# Design review: an antibody Fv against a winged helix-turn-helix regulator

The target, a winged helix-turn-helix transcriptional regulator from an Anaerolineae bacterium: MGRKASVDRIQEIGKFVERHPGCKPTDVARELGLKPSAVTRSLPAVEDAGILLYEDKKGGLWPFGKQR

The starting Fv: VH: EVQLVQSGAEVKKPGASVKVSCKASGYTFLSYPMYWVRQAPGQGLEWIGEIEPVLNETNFNEKFKSRATLTVDTSTSTAYLELSSLRSEDTAVYYCARGDTLDYWGQGTLVTVSS VL: DIQMTQSPSSLSASVGDRVTITCKASQNIEDFLAWFQQKPGKAPKGLIYSASNLHSGVPSRFSGSGSGTDFTLTISSLQPEDFATYYCQQYYGDSVTFGQGTKVEIK

In silico complex, binder last:
């Protein structure tokens, strides 16, 4: 039940990272009107929904296939 | 249109509890946390806490943590603040507000605590 | 906790004046700052989020600027309906805090 309502925010996070590879969680928070910790806490749910992300050494977020 | 409609004014005696409701409409209730903020007469805004409705996670101002309870009823899109052990200093207008940026606010609920 | 300090506490201005209100954070909050307007007897209304982004329906005479610790709300040409108290709020930390408010009175 709750997972369905949260899907919109999860998809918005994933879409932002796809459009801005290498962005920080704070960049996502800024765009979506969230506090930074809300983005960080949401990242496991983004991965559970099948939107694969990885974090580089500087904390930047990347969509999985972007290296290709 | 986003709306947050709160329950009516309350008069309480010291030591009692109060429960204020906030019914949300016009948006997906589970997509945003609900914040509670109060304003004593002639004073500024004071954050009480918020509840994230998906995970039922709460975060409180330490000042209120021992006396405040935040809950939601997702079937009615309604958030609740319960404040216990009331004192005269708790006399204030209590607001609900949506999201981390507090973009929409309820109309406020006056709670008066008097002996 | 992150303290937010507004200046001035109050001001009087005439219709058409440019009004600036400042908000200072006790530590770097990047641009995670919002501004609110509250008229007497009414709930606050969101004006700006992320330091400079206007909420939908907010008149373009309102603008916000700043990052880090120093932030400004500007009303480019004060209107009679802008009589209100203005608050800043940081949402960088897990604990949300507000400035103490700035009361704007129309002469």
């Amino acid at each position: 039940m709750g997972r369905k309502a949260s899907v919109d925010r999860i998809q918005e996070i994933g879409k932002f990272v796809e459009r801005h590879p290498g962005c920080k969680p704070t960049d996502v928070a800024r765009e979506l009107g969230l506090k930074p910790s809300a983005v960080t806490r949401s990242l496991p749910a983004v991965e559970d929904a099948g939107i694969l992300l990885y974090e580089d050494k500087k904390g930047g977020l990347w969509p999985f296939g972007k290296q290709r | 249109e986003v709306q947050l409609v709160q329950s009516g004014a309350e008069v309480k005696k010291p030591g009692a509890s109060v429960k204020v409701s906030c019914k949300a409409s016009g948006y997906t209730f589970l997509s945003y946390p609900m914040y509670w903020v109060r304003q004593a007469p002639g004073q500024g805004l004071e954050w009480i806490g918020e509840i994230e409705p998906v995970l039922n996670e709460t975060n409180f101002n330490e000042k209120f943590k021992s006396r405040a309870t935040l809950t939601v009823d997702t079937s009615t899109s309604t958030a609740y603040l319960e404040l216990s052990s009331l004192r005269s200093e708790d006399t204030a207008v209590y607001y609900c507000a949506r999201g981390d940026t507090l973009d929409y606010w309820g109309q406020g609920t006056l709670v008066t605590v008097s002996s | 906790d992150i303290q937010m300090t507004q200046s001035p506490s109050s001001l009087s201005a005439s219709v058409g004046d440019r009004v600036t209100i400042t908000c200072k954070a006790s530590q770097n909050i990047e641009d995670f700052l919002a501004w609110f307007q509250q008229k007497p007897g009414k709930a606050p209304k969101g004006l700006i989020y992320s330091a400079s982004n206007l909420h939908s329906g907010v008149p373009s005479r309102f603008s916000g600027s700043g990052s880090g610790t120093d932030f400004t709300l500007t009303i480019s040409s004060l209107q009679p309906e802008d009589f209100a108290t203005y608050y800043c709020q940081q949402y960088y930390g897990d604990s949300v805090t507000f400035g103490q408010g700035t009361k704007v009175e129309i002469k």

All structures and binding outcomes described here were computed, not measured. Binder residues carry H: or L: for the heavy or light chain, numbered sequentially along each, and target residues have no prefix.

## The site

The site offered several positive charges. Lys35 met H:Tyr35, H:Glu50, H:Asp100, L:Tyr91 and L:Asp94. Arg41 paired with H:Glu57 and L:Asp94, and Arg30 with L:Glu30 and L:Asp31. L:Phe32 lay against Thr26, Ala29, Arg30 and Pro36, while the first two heavy-chain loops reached Ala5, Ser6 and Arg9.

Each round began from the working design, the best found up to that point.

## Arg41 and the target's N-terminal stretch

Round 1 changed H:glutamate 57 to glutamine and L:valine 96 to tyrosine. The glutamate had paired with Arg41, and the valine had no lasting contact. The variant was predicted to bind far worse. Arg41 lost both salt bridges, and L:Tyr96 pressed against Lys35. The large ring may have crowded the lysine's surroundings, though its effect could not be separated from the lost charge.

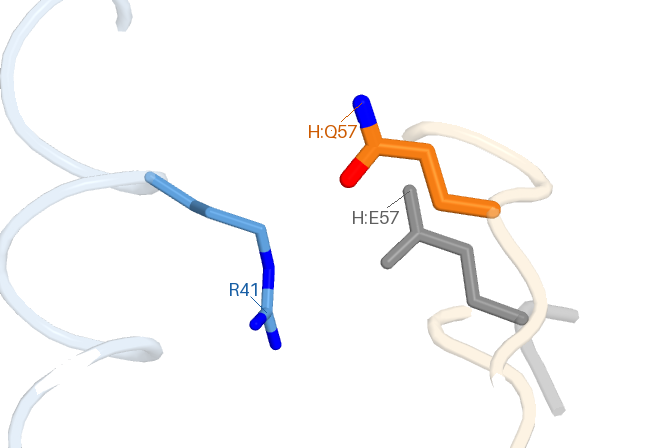
H:glutamate 57 to glutamine beside Arg41, with the old side chain gray, the new one orange and the target blue. Here and below, any dashes link polar atoms that lie close in one sampled model; the text counts only contacts that most of the models share.

Round 2 changed H:leucine 30 to isoleucine and H:tyrosine 32 to phenylalanine. The leucine had rested on Ala5, and the tyrosine had grazed Arg9. Predicted binding hardly moved, and neither substitution was kept. H:Ile30 still met Ala5 and H:Phe32 made no lasting contact, so little of importance seemed to have changed.

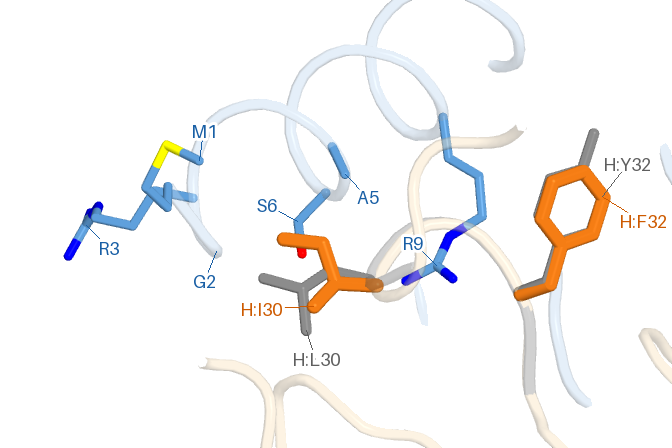
H:leucine 30 to isoleucine and H:tyrosine 32 to phenylalanine, with Ala5, Ser6 and Arg9.

Round 3 combined H:glutamate 52 to aspartate, H:threonine 101 to leucine and L:asparagine 53 to serine. Only the threonine had steadily touched the target, at Gly33. This variant was predicted to bind better and became the working design. H:Asp52 formed a salt bridge with Arg9, nearby H:Leu55 settled on Arg41, and H:Leu101 stayed on Gly33. The shorter acid may have placed its charge better, although no substitution was tested alone.

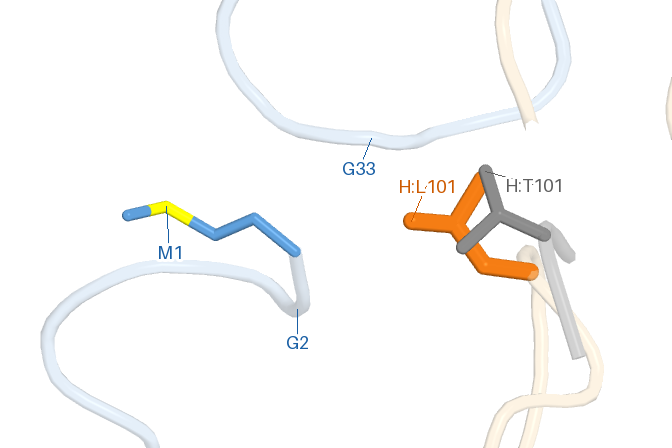
H:threonine 101 to leucine beside Gly33.

Round 4 changed H:tyrosine 32 to leucine, L:tyrosine 91 to phenylalanine and L:aspartate 94 to arginine. The first had no steady partner, the second lay on Lys35, and the aspartate bonded to Lys35, Ser37 and Arg41. The variant was predicted to bind about as well and was set aside. L:Arg94 lost the Ser37 bond and brought like charge near Arg41. Its backbone still bonded to Lys35, however, and L:Phe91 preserved the ring contact, which perhaps sufficed.

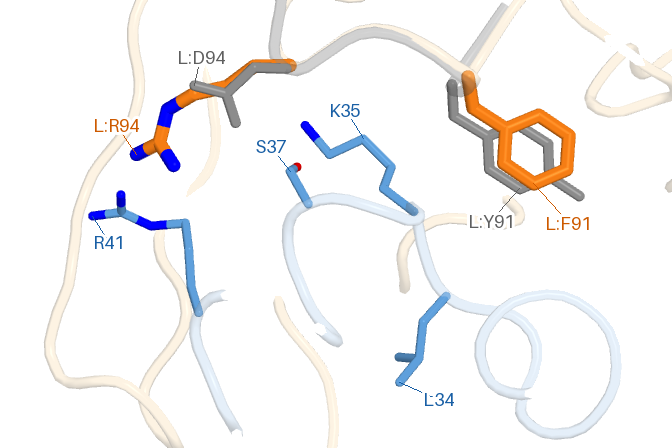
L:aspartate 94 to arginine and L:tyrosine 91 to phenylalanine, with Lys35, Ser37 and Arg41.

## The heavy-chain loops around Arg9 and Ser42

Round 5 changed H:tyrosine 32 to phenylalanine, H:aspartate 52 to asparagine and H:glycine 99 to isoleucine. Of these, only the aspartate had a firm partner, Arg9. Predicted binding was far worse. H:Phe32 reached Arg9, but the salt bridge vanished, the binder shifted, and H:Asp100 left Leu34 and Lys35. The neutralized acid or the new bulk beside H:Asp100 could have been responsible.

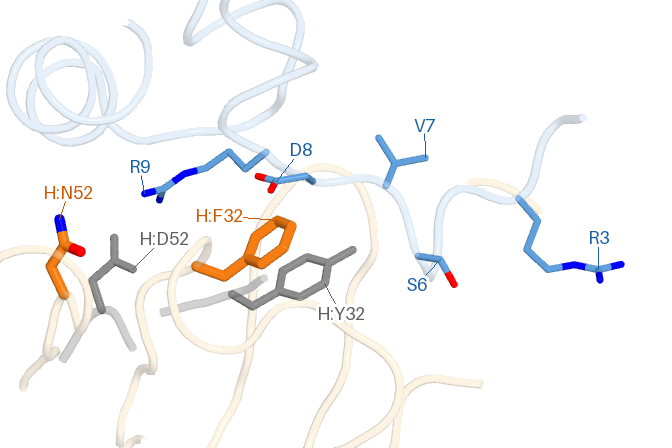
H:tyrosine 32 to phenylalanine and H:aspartate 52 to asparagine, with Ser6 through Arg9.

Round 6 tried H:valine 54 to proline, H:leucine 55 to lysine and L:tyrosine 49 to threonine. The valine had brushed Arg9 and Ile10, the leucine had rested on Arg41 and Ser42, and the framework tyrosine had no steady contact. The result was predicted to bind worse. H:Pro54 met Ser6, while H:Lys55 only grazed Ala45. A lysine probably suited the neighborhood of a positive arginine poorly.

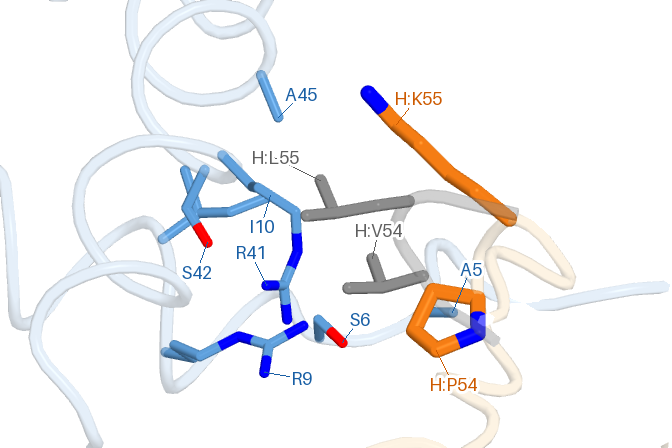
H:leucine 55 to lysine and H:valine 54 to proline, with Ser6, Arg9, Arg41, Ser42 and Ala45.

Round 7 repeated H:leucine 55 to lysine, adding H:aspartate 103 to tyrosine, which had no steady contact, and L:glycine 93 to histidine, at the edge of Lys35. It too was predicted to bind worse. H:Lys55 left Arg41 and Ser42, the binder shifted, and H:Asp100 lost its contacts. The shared substitution suggested that the leucine's packing mattered.

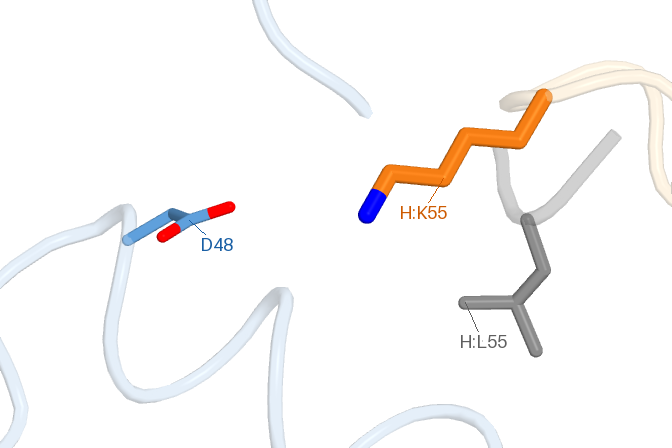
H:leucine 55 to lysine with Asp48, the earlier binder overlaid on the new pose.

Round 8 changed H:leucine 30 to threonine, H:proline 33 to serine and L:tyrosine 92 to phenylalanine. The leucine by now had no steady partner, the proline had grazed Arg9, and the tyrosine had skimmed Thr26 and Pro36. Predicted binding was better, and all three were carried forward. H:Thr30 lightly touched Ser6, as L:Phe92 did Pro36, contacts too faint to explain the gain.

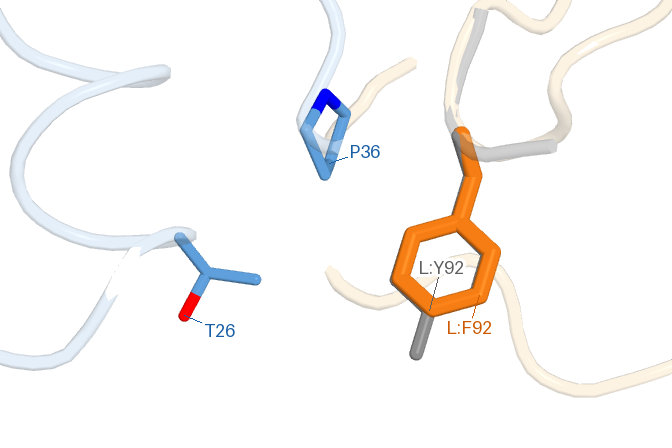
L:tyrosine 92 to phenylalanine, with Thr26 and Pro36.

## Lys35 and its flanks

Round 9 changed H:tyrosine 35 to aspartate, H:valine 54 to alanine and H:aspartate 100 to glutamate. The tyrosine and aspartate had hydrogen-bonded to Lys35, and the valine now covered Ala5, Ser6, Arg9 and Ile10. The variant was predicted to bind far worse. H:Glu100 kept its predecessor's contacts and H:Asp35 paired with Lys35, but L:Asp94 released that lysine and H:Ala54 reached only Ser6. The new salt bridge apparently could not repay those losses.

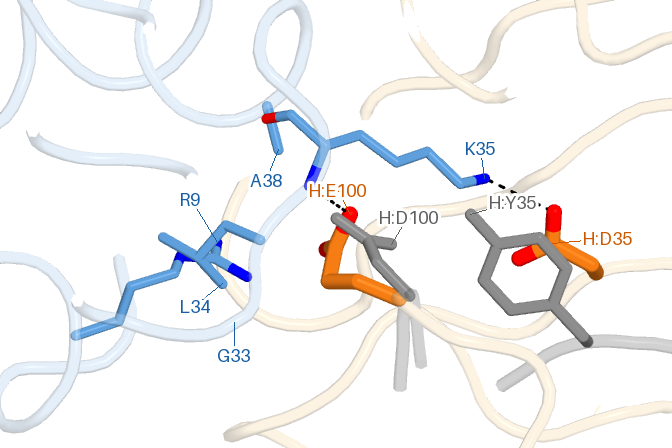
H:aspartate 100 to glutamate and H:tyrosine 35 to aspartate, with Leu34 and Lys35.

Round 10 combined H:threonine 28 to isoleucine, H:tyrosine 35 to phenylalanine and L:phenylalanine 32 to aspartate. These had respectively grazed Asp8, bonded to Lys35 and covered the patch around Ala29 and Pro36. Predicted binding was far worse, and the complex could not be modelled reliably. Placing charge on a largely nonpolar patch was a plausible cause, as was removing the hydroxyl that held Lys35.

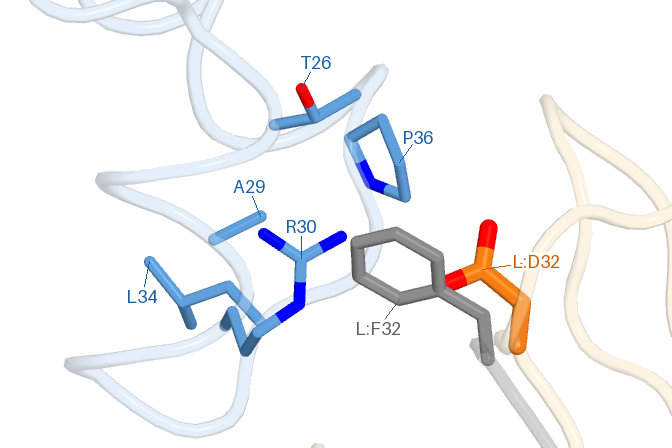
L:phenylalanine 32 to aspartate, overlaid on the earlier pose, with Thr26, Ala29, Arg30 and Pro36.

Round 11 changed H:valine 54 to isoleucine, H:leucine 55 to glutamate and H:asparagine 59 to alanine. The first two had covered the N-terminal stretch and Arg41 with Ser42, while the asparagine brushed Lys35. This combination was predicted to bind worse. H:Ile54 lost its contacts, H:Glu55 merely grazed Ala45, and Lys35 lost bonds to H:Tyr35 and L:Asp94. Even an acid failed to pair with Arg41, suggesting that this position favored nonpolar packing over either charge.

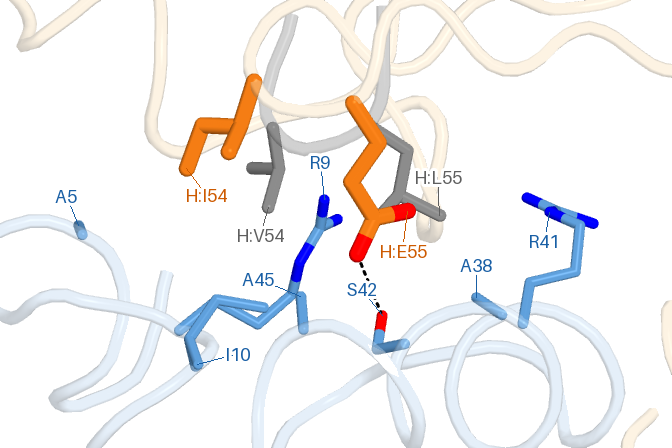
H:valine 54 to isoleucine and H:leucine 55 to glutamate, with Arg9, Ile10, Arg41 and Ser42.

Round 12 tried L:glutamate 30 to aspartate, L:tyrosine 91 to glutamine and L:glycine 93 to alanine. The glutamate had paired with Arg30, and the others had met Lys35, the glycine only faintly. Predicted binding worsened. L:Asp30 lost the salt bridge, and L:Gln91 only skimmed Lys35 and Pro36. The shorter acid probably lacked reach, and the amide lacked a ring's broad surface.

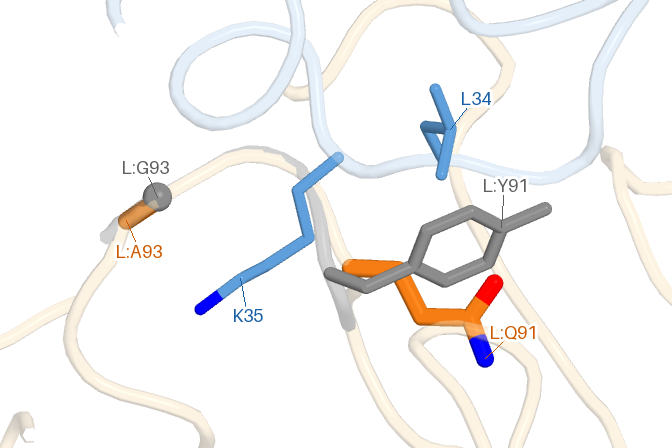
L:tyrosine 91 to glutamine and L:glycine 93 to alanine, with Leu34 and Lys35.

Round 13 changed H:serine 31 to alanine, H:tyrosine 35 to glutamate and L:glycine 93 to histidine. The serine had bonded to Ser6 and Asp8, and the tyrosine to Lys35, which the glycine brushed. The variant was predicted to bind worse. H:Ala31 lost the serine's bonds, and H:Glu35 gained a salt bridge to Lys35 as L:Asp94 lost its own. As in round 9, the added acid may simply have competed for the lysine.

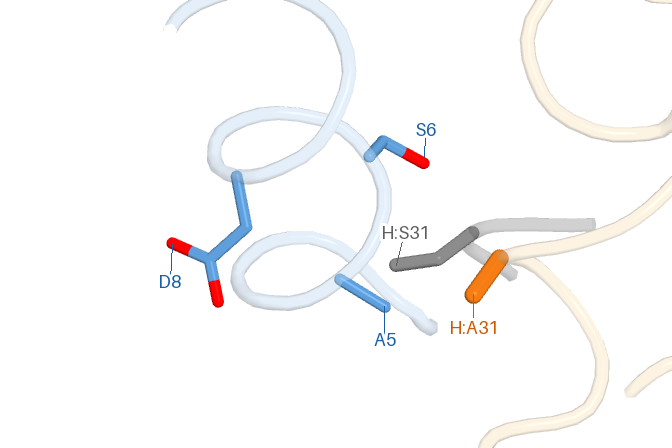
H:serine 31 to alanine, with Ala5, Ser6 and Asp8.

## The first loop of each chain and its neighbors

Round 14 changed H:serine 31 to glycine, H:serine 33 to alanine and H:glutamate 57 to glutamine. H:Ser31 had held Ser6 and Asp8, H:Ser33 had no steady partner, and the glutamate had paired with Arg41. Predicted binding was essentially unchanged, and the working design stood. All those bonds disappeared, so they seemed dispensable here. That pointed toward L:Tyr96 as the trouble in round 1, though the background differed.

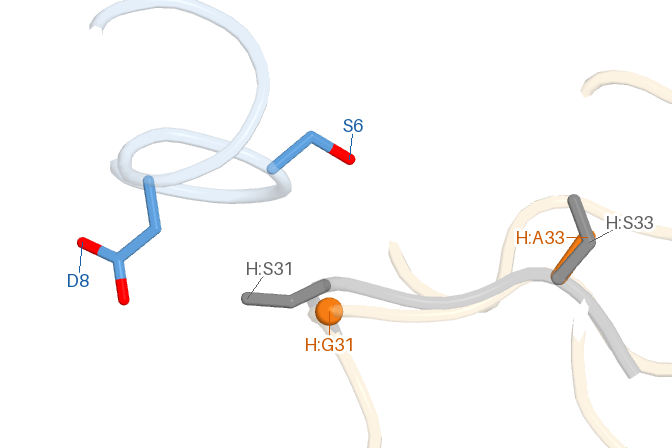
H:serine 31 to glycine and H:serine 33 to alanine, with Ser6 and Asp8.

Round 15 combined L:phenylalanine 32 to glutamate, L:tyrosine 91 to isoleucine and L:aspartate 94 to leucine. The rings had covered the Ala29 patch and Lys35, and the aspartate had held Lys35, Ser37 and Arg41. The variant was predicted to bind far worse, with no dependable placement on the target. A second acid in place of L:Phe32 hinted that this ring mattered, but Lys35 partners had again changed too.

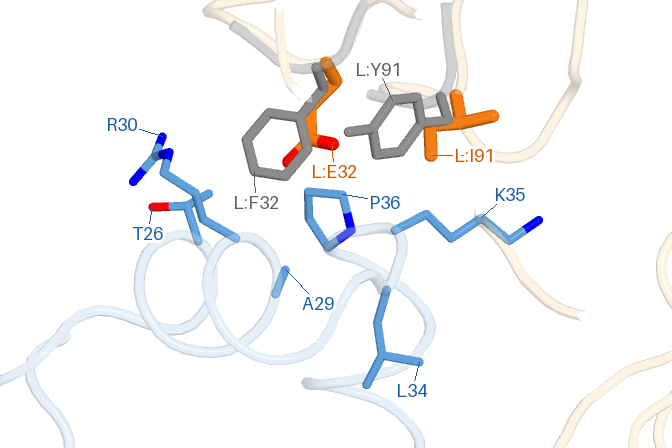
L:phenylalanine 32 to glutamate and L:tyrosine 91 to isoleucine, overlaid on the earlier pose, with Ala29, Arg30, Lys35 and Pro36.

Round 16 paired H:serine 31 to glycine, at the Ser6 and Asp8 contact, with L:serine 95 to proline, which had no steady partner. The pair was predicted to bind much as before and was not retained. H:Gly31 only grazed Ser6 and Arg9, and L:Asp94 lost its backbone bond to Lys35. A new salt bridge between H:Glu50 and Arg41 may have compensated.

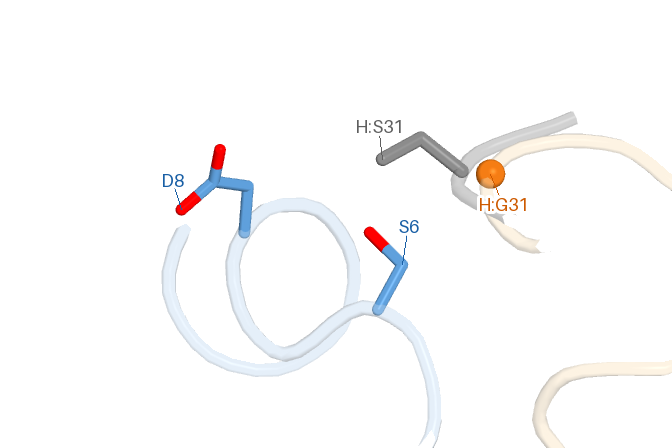
H:serine 31 to glycine, with Ser6 and Asp8.

Round 17 changed H:tyrosine 32 to phenylalanine and H:proline 53 to leucine, neither previously in steady contact. The variant was predicted to bind better, and both were kept. H:Phe32 and H:Ser31 rested on Val7, and the serine bonded to its backbone in place of Ser6. Since the phenylalanine had brought no gain in rounds 2 and 5, its value probably depended on context. H:Leu53, itself without a steady contact, may have reshaped the neighboring loops.

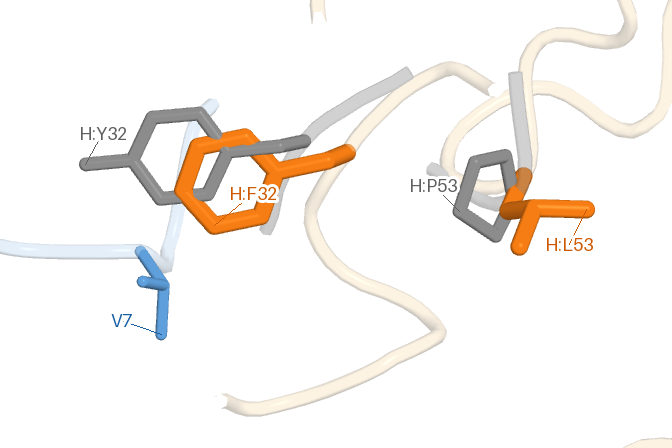
H:tyrosine 32 to phenylalanine and H:proline 53 to leucine, with Val7.

## The whole interface

The best design carried the substitutions of rounds 3, 8 and 17 and was predicted to bind far better than the start, with a confidently modelled interface.

Its sequence: VH: EVQLVQSGAEVKKPGASVKVSCKASGYTFTSFSMYWVRQAPGQGLEWIGEIDLVLNETNFNEKFKSRATLTVDTSTSTAYLELSSLRSEDTAVYYCARGDLLDYWGQGTLVTVSS VL: DIQMTQSPSSLSASVGDRVTITCKASQNIEDFLAWFQQKPGKAPKGLIYSASSLHSGVPSRFSGSGSGTDFTLTISSLQPEDFATYYCQQYFGDSVTFGQGTKVEIK

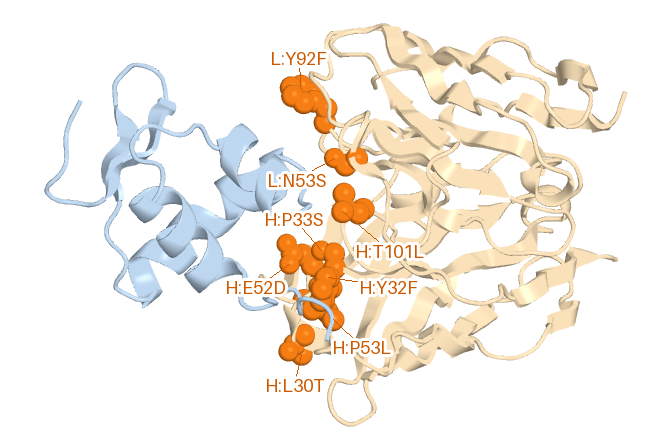
The final complex, with the target pale blue, the binder pale orange and the substituted side chains as orange spheres.

The predictions favored surrounding Lys35 with mixed chemistry: a hydroxyl from H:Tyr35, an aromatic ring at L:91, and the acids H:Glu50 and H:Asp100. L:Asp94 joined them, although arginine was tolerated there. They also favored acids of suitable reach facing the arginines, with H:Asp52 at Arg9 and Arg41, and L:Glu30 and L:Asp31 at Arg30. Nonpolar side chains completed the interface: L:Phe32 on the Ala29 and Pro36 patch, H:Val54 on Arg9 and Ile10, H:Leu55 on Arg41 and Ser42, and H:Phe32 on Val7.

The predictions disfavored charge at L:32 or H:55, acids at H:35, and loss of the ring at L:91. Added bulk at H:99 or L:96 was also suspect. Every round combined substitutions, so these preferences remained inferences, but on this positively charged site no variant that traded a ring or a nonpolar contact for an acid was predicted to bind better.